Mutating a minibinder against a bacterial SRPBCC family protein

The target is a bacterial SRPBCC family protein, with this sequence: MTDVLIVDEVGCAADRVPELLSAVLKAQPGGEASGYYRLEVPFEELGLPDVGEFSRRVDVRLGTPQSRPVFGSLNELRIPLSWEVPGHAAFPVFEGFLEVTPLAQQRSQLTVAGAYRPPGGPVGAAFDAAIGHRIAEATIRHFLSGLRHAIEARAVS

The starting binder has 63 residues: SEEEFKRKIYEYFKKKLPKLEKRLEKLEKKIAGDPDPSDDDYEELRKIKREIIKTKYILKRYQ

Predicted starting complex, target first:
């Protein structure tokens, strides 16, 4: 297993993120609030050969937010985060969390941290660690960019 | 005020970092002295290291 830690920011107070995240999940096409956030990651960003598809769908599972006090009434959030991509032996499995840490009254740090591994069983024999690392990082960065835009669009209203 | 809010965040993480580093050192000594460390010990080690890295990113923002 190989560790990953990617940092981004969002223009939103940390205590607003749970409601805005819930709204983002509810607004997804075909996306009941079953705890999944659907990504479409362009193959160009993954560095994969184009074989008739432009992008890879990745359904990111988001668990129940957990709150941890920082100071006073200020909290940090930790949201379990994972994915598997069925039918793609070379695509890494990821397990970790999304953390939301207050930085300013209307700005928070987003941190995705966790580990990726080869898919289990015989399909994992096709797994290349350098490609897997690139795929995991690209997927996380695409997730954070999409989430940031979706939250910020709603925070303004 | 915005500056007071930022200062409180900075001071919290500035105090937290040395505590995390002490916890890391303690766990590393425990693992080094154990002939067969558990998966839980290695998982805790990963968690502390991640928290240190994250805390350093936060503190760097305020320099």
């Amino acid at each position: 297993m190989t560790d990953v830690l990617i940092v981004d920011e969002v223009g939103c107070a940390a205590d607003r993120v749970p409601e805005l995240l819930s709204a983002v999940l509810k607004a997804q096409p075909g996306g009941e609030a079953s705890g999944y956030y659907r990504l479409e990651v362009p193959f160009e960003e993954l560095g994969l050969p184009d074989v008739g598809e432009f992008s890879r769908r990745v359904d990111v599972r988001l668990g129940t937010p957990q709150s941890r006090p920082v100071f006073g009434s200020l909290n940090e959030l930790r949201i379990p985060l994972s994915w598997e991509v069925p039918g793609h032996a070379a695509f890494p499995v990821f397990e970790g969390f999304l953390e939301v840490t207050p930085l300013a009254q209307q700005r928070s740090q987003l941190t995705v941290a966790g580990a990726y591994r080869p898919p289990g069983g015989p399909v994992g024999a096709a797994f290349d660690a350098a490609i897997g690392h690139r795929i995991a990082e690209a997927t996380i960065r695409h997730f954070l960019s999409g989430l940031r835009h979706a939250i910020e669009a709603r925070a303004v209203s | 005020s915005e500056e007071e809010f930022k200062r409180k965040i900075y001071e919290y993480f500035k105090k937290k970092l040395p505590k995390l580093e002490k916890r890391l050192e303690k766990l590393e000594k425990k693992i080094a002295g154990d002939p067969d460390p558990s998966d839980d010990d290695y998982e805790e080690l990963r968690k502390i290291k991640r928290e240190i890295i994250k805390t350093k990113y936060i503190l760097k923002r305020y320099q």

No experiment stands behind the structures or binding outcomes here; all are computed predictions.

1. We begin with E2K+F13Y+E51A+K54E, which is predicted to impair binding severely. In the parent sequence, the best design so far, K54 forms salt bridges with the target's E76 and E99, and E51 pairs with target R68. The variant gives up those pairings and cannot be placed reliably on the target. Lost charge complementarity is a plausible cause, though four simultaneous mutations leave the blame unassigned.

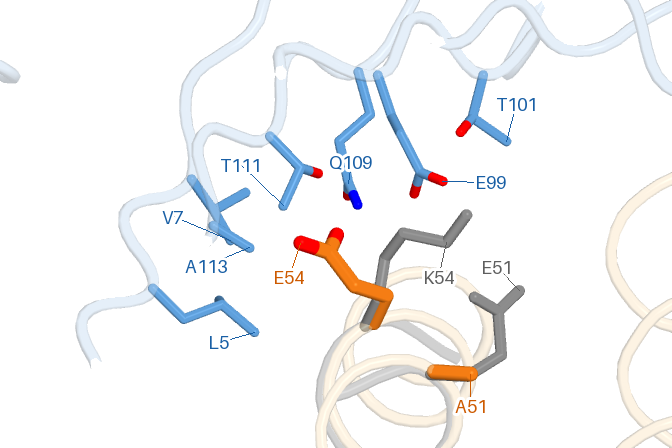
K54E and E51A, overlaid on the parent's pose near target E99, T101 and T111, with old side chains gray, new ones orange and target residues blue. In every panel, a dashed line is a polar contact in that particular model; the text goes by what most predictions agree on, which may be fewer bonds.

2. K6->Q is predicted to improve binding. On the binder's first helix, glutamine rests against target A104 just as lysine did, and the binder's E2 now reaches A104 too. A neutral side chain may suit this small nonpolar spot better, but the contacts explain little. This variant becomes the parent sequence.

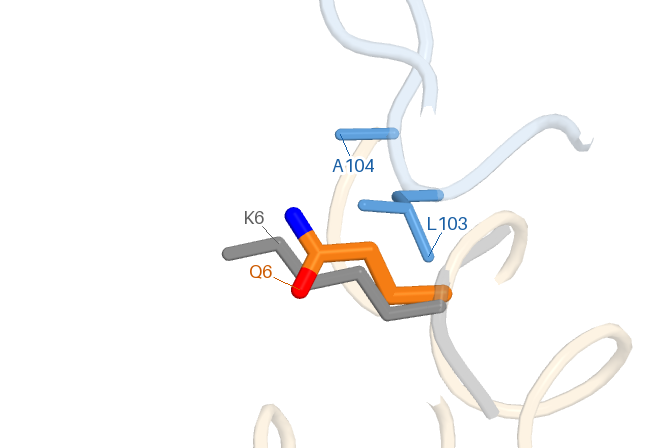
K6Q beside target L103 and A104.

3. With R50->F, on the second helix, predicted binding improves. Arginine made a salt bridge with target D3 and a hydrogen bond to the backbone of G114. Phenylalanine trades these for packing across the target's D3, L5, F97, A113 and G114, while the binder's Y57 picks up target L5. Covering this largely nonpolar patch of sheet seems worth more than the polar bonds. We carry F50 forward.

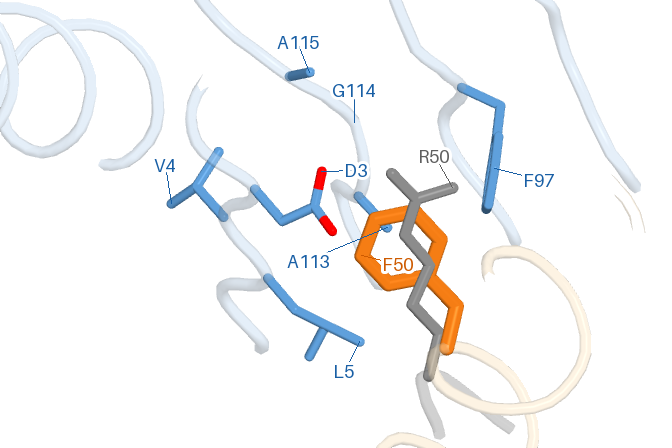
R50F among target D3, L5, F97, A113 and G114.

4. K8->E+R46->I+Y57->N+Y62->F is predicted to impair binding greatly. E8 still lies against target F71, but I46 cannot keep the salt bridge to target D3. The small, polar N57 only grazes the target where tyrosine covered L5 and V7, and F62 loses the hydrogen bond to the target's L103 backbone. Any of these losses could contribute, and the parent sequence stays.

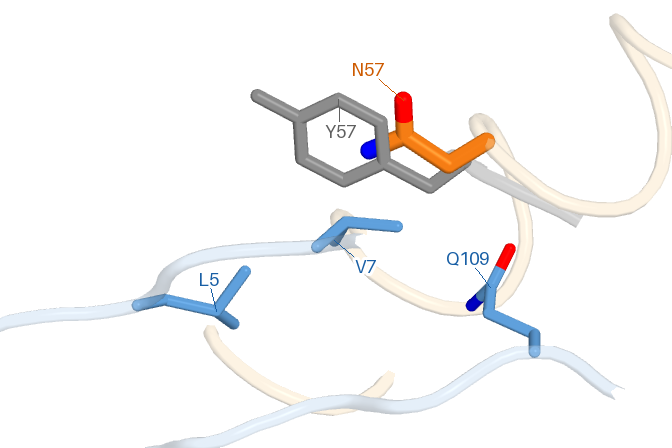
Y57N near target L5, V7 and Q109.

5. S1->N leaves predicted binding essentially unchanged. At the very tip of the binder, both side chains merely brush target Q105, so there is little to gain or lose. We keep serine.

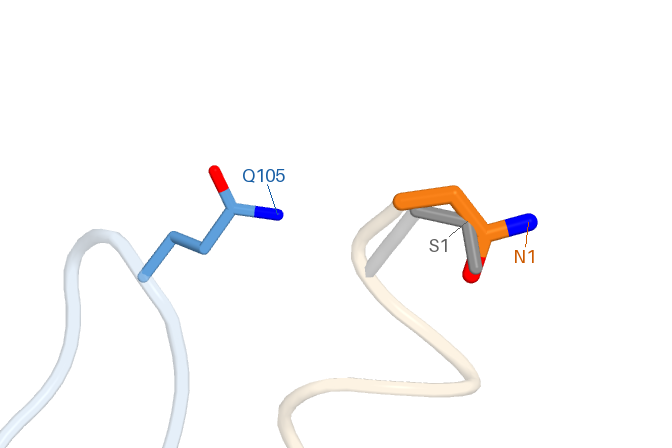
S1N next to target Q105.

6. For E2->S+I9->L+F13->I+R61->Y, the prediction is badly impaired binding. S2 keeps a backbone hydrogen bond to target Q105 but sheds the packing around it. L9 lets go of target L74, and I13 falls short of target T101, which phenylalanine reached. Y61 exchanges the salt bridge to target E9 for packing on L103, A104 and R107. The binder's F50 also loses part of its patch, so the damage may be spread across both helices.

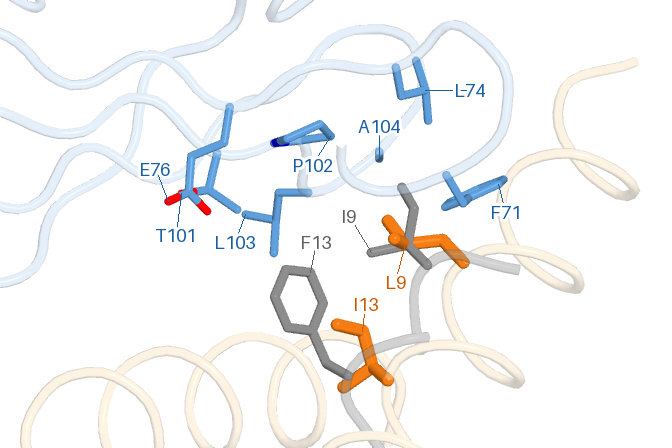
I9L and F13I facing target F71, L74, T101, P102 and L103.

7. F5->A+Q6->V+F50->Y+Y57->F is predicted to impair binding. Alanine is too short to cover the target's L74 and A104 as F5 did, although V6 still touches A104. Y50 hydrogen-bonds to target E99 and leaves D3 and G114, while F57 retains only target V7. The new hydrogen bond apparently cannot offset the losses, and we set the variant aside.

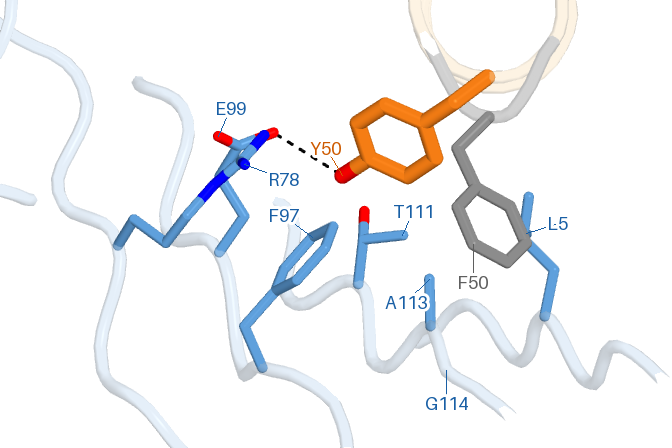
F50Y among target L5, F97, E99, T111 and A113.

8. Predicted binding is also impaired by R46->H+F50->N+E51->N+R61->Q. H46 replaces the salt bridge to target D3 with a hydrogen bond, and Q61 bonds to target R107 instead of pairing with E9. N51 loses the salt bridge to target R68, and N50 covers just L5 and A113 of the target's nonpolar patch. Neutral polar groups seem a poor substitute for this mix of ion pairs and aromatic packing.

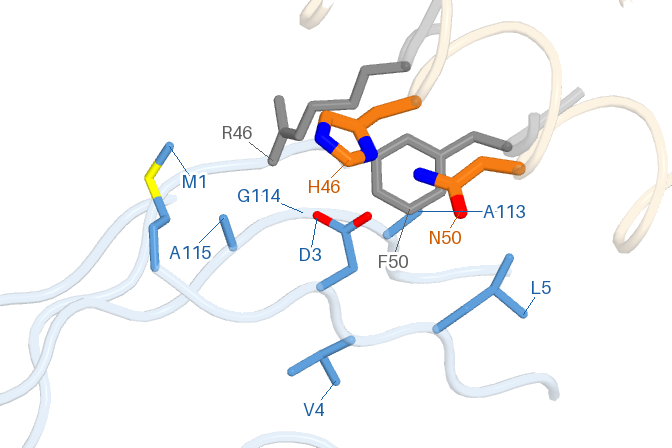
F50N and R46H near target D3, L5 and A113.

9. K54->F alone is predicted to impair binding drastically. The lysine bridged the target's E76 and E99 and lay against T111; with phenylalanine, no dependable binding arrangement emerges. A ring that suits position 50 is presumably out of place one turn along the helix, where two carboxylates need a partner.

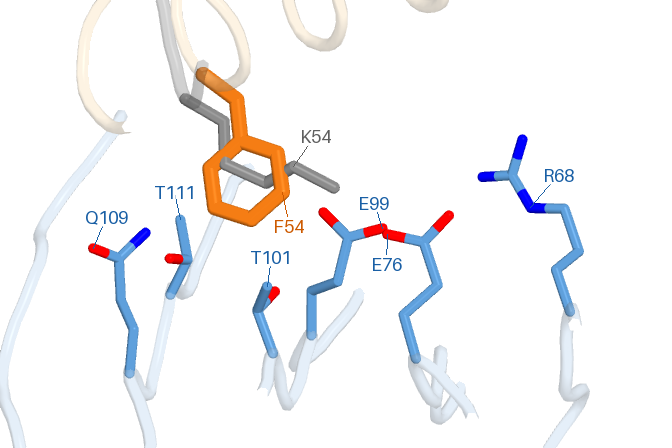
K54F with target R68, E76, E99 and T111.

10. K54->E, this time by itself, is predicted to impair binding sharply. Glutamate finds hydrogen bonds to the target's T101 and T111, but both salt bridges vanish and its negative charge sits close to target E99. Contacts shift on both binder helices. This mutation could be enough to explain the first variant's outcome.

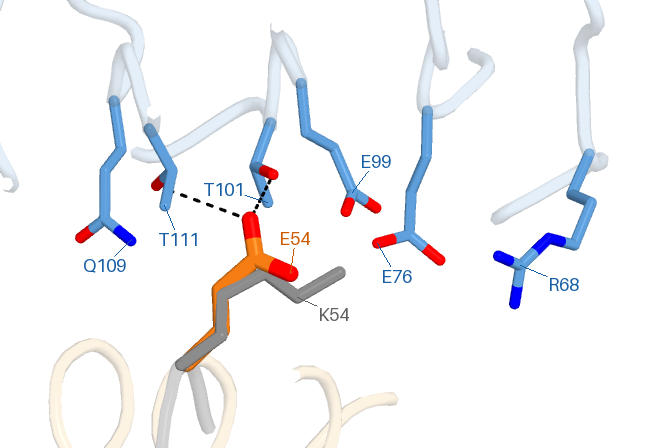
K54E with target E76, E99, T101 and T111.

11. Y12->W makes no appreciable difference to predicted binding. Either ring lies on the target's V70 and F71, and the binder's Y62 gains some packing on target L103. The larger ring finds no new partner, and tyrosine stays.

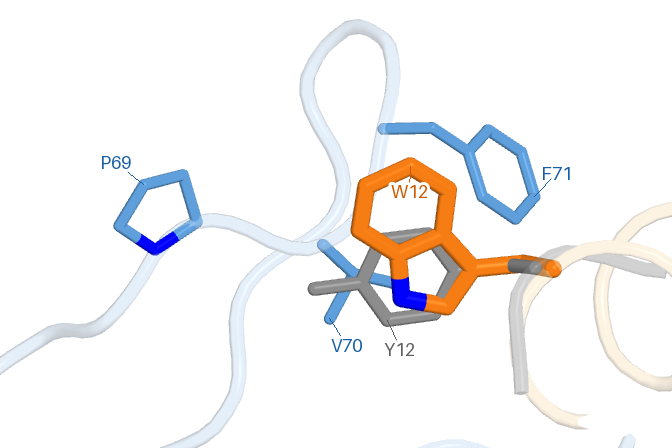
Y12W against target P69, V70 and F71.

12. F50->E+E51->N+R61->D+Y62->L brings a large predicted impairment of binding. E50 covers less of the nonpolar patch and puts a negative charge by target D3, whose salt bridge with the binder's R46 disappears. N51 loses its hold on the target. D61 pairs with target R107 but sits near the like-charged E9, and L62 packs against target L103 without the former hydrogen bond. Placing acids beside acids probably contributes.

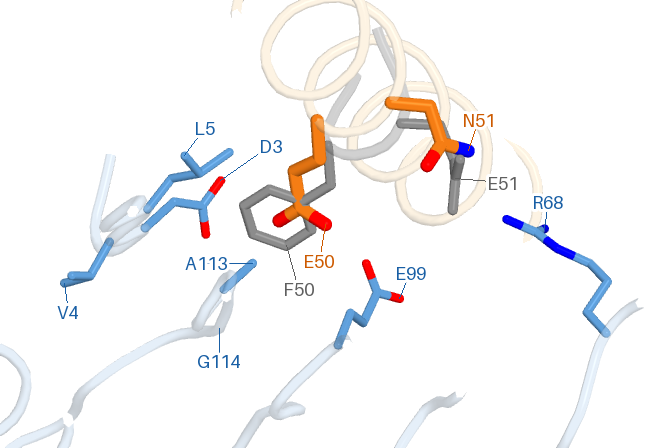
F50E and E51N near target D3, L5, R68 and E99.

13. With K54->H, binding is predicted to be heavily impaired. Histidine hydrogen-bonds to the target's E99, T101 and Q109, yet it is shorter than lysine and mostly uncharged, and it forms neither salt bridge. Aromatic, acidic and polar replacements have all fared poorly, which suggests that this site needs the positive charge.

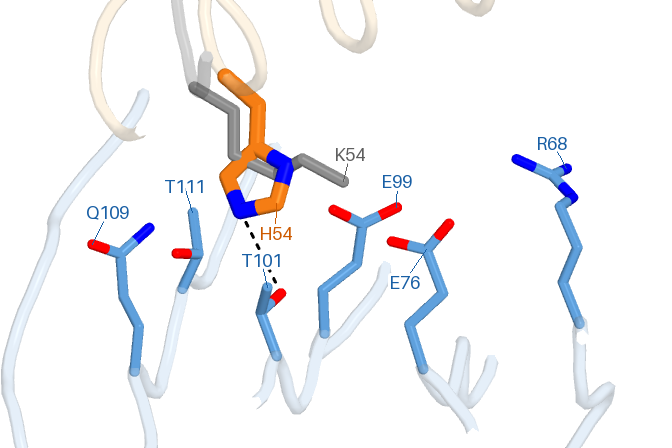
K54H with target E76, E99, T101, Q109 and T111.

14. E2->D is predicted to be neutral for binding. The shorter acid no longer reaches target A104, but keeps the packing and backbone hydrogen bond at Q105, which appears sufficient. The parent sequence retains E2.

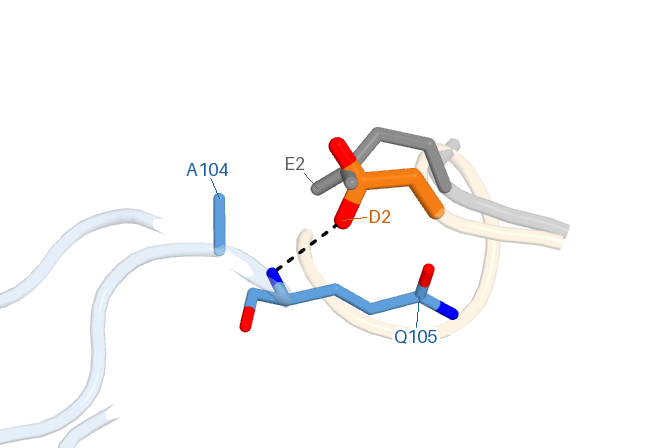
E2D beside target A104 and Q105.

15. I9->V+I53->E+Y57->H+R61->F is predicted to improve binding. V9 keeps target F71 but releases L74, P102 and L103; E53 still packs against target L5; and H57 holds V7 alone. F61 surrenders the salt bridge to target E9, removes a positive charge near R107, and lies across the target's E9, L103, A104 and R107. The binder's I58 also gains a backbone hydrogen bond to target Q109. It is tempting to credit F61, but nothing isolates it, and a similar tyrosine there belonged to the much poorer sixth variant. All four mutations enter the parent sequence.

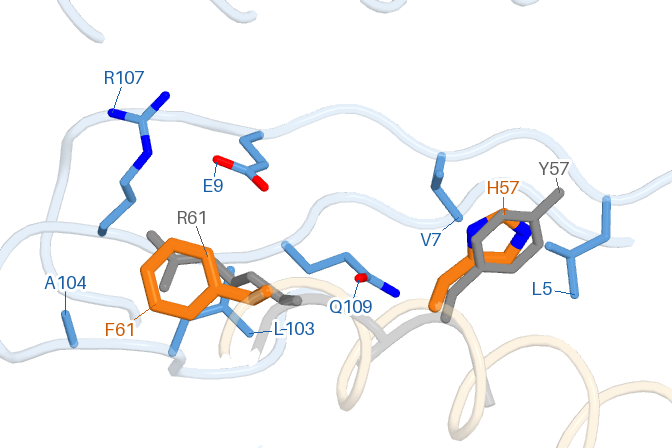
R61F and Y57H along target V7, E9, L103, A104 and R107.

16. After Y12->H, predicted binding is about the same. Histidine preserves the packing on target V70 and F71 and adds a hydrogen bond to the V70 backbone. That bond may only repay the cost of displacing water. We stay with tyrosine.

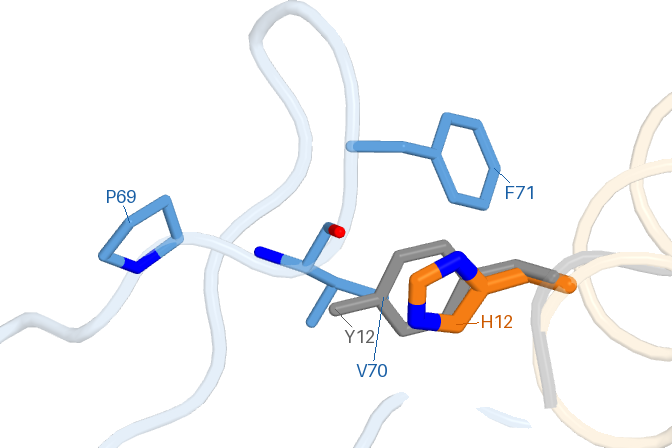
Y12H against target P69, V70 and F71.

17. K8->G has no clear effect on predicted binding. Removing the side chain nearly abolishes its contact with target F71, while the binder's F5 gains target P102 and L103. Either the lysine contributes little or the changes cancel, and it remains in place.

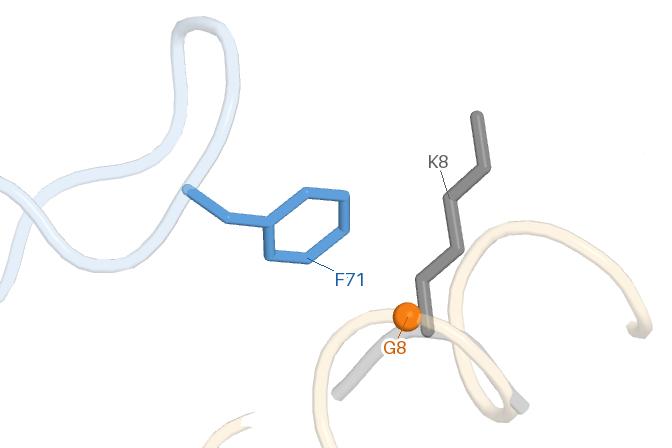
K8G beside target F71.

18. Q6->F is predicted to impair binding. The ring hardly meets target A104, where glutamine packed, and the binder's E2 loses its hydrogen bond to the target's Q105 backbone. The bulk may unsettle this end of the helix, so we keep glutamine.

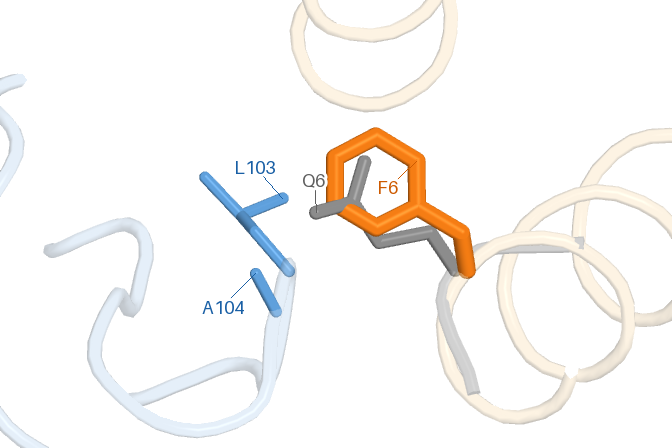
Q6F beside target L103 and A104.

The best design overall is variant 15, which carries K6->Q+I9->V+R50->F+I53->E+Y57->H+R61->F relative to the start. It is predicted to bind far better than the starting binder, and its interface is modelled with confidence.

Its sequence is: SEEEFQRKVYEYFKKKLPKLEKRLEKLEKKIAGDPDPSDDDYEELRKIKFEIEKTKHILKFYQ

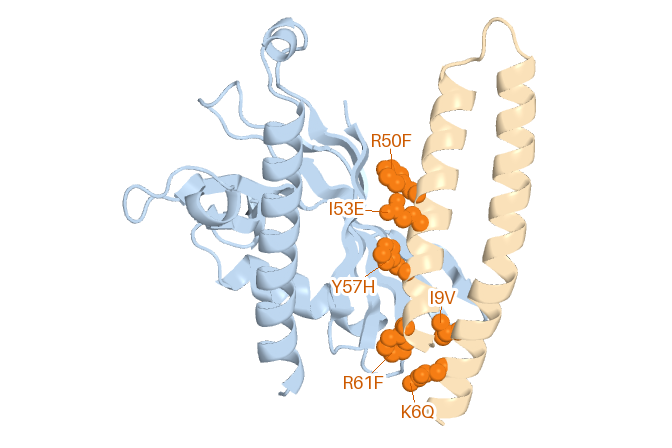
The final complex, with the target pale blue, the binder pale orange and side chains that differ from the start as orange spheres.

So what does this target want? The predictions favor, above all, lysine at binder position 54, paired with the target's E76 and E99, and phenylalanine at 50, over the patch around target L5, F97 and A113. Nearby, the favored design keeps R46 against target D3 and E51 against target R68 and R78. Further along, I58 and F61 pack around target L103, and Y62 bonds to its backbone. The evidence for these supporting positions, as for E53 and H57, comes only from combined mutations or modelled contacts.

On the first helix, the predictions favor glutamine over lysine or phenylalanine at 6, and the best design retains F5 by target L74 and F13 by target T101. Position 12 accepts any of the rings tried, position 2 accepts either acid, and positions 1 and 8 appear tolerant. The predictions argue against giving up the charge at 54, even for new hydrogen bonds, and, less directly, against shrinking the aromatic side chains at 5, 13 and 50 or placing acids next to the target's D3 and E9.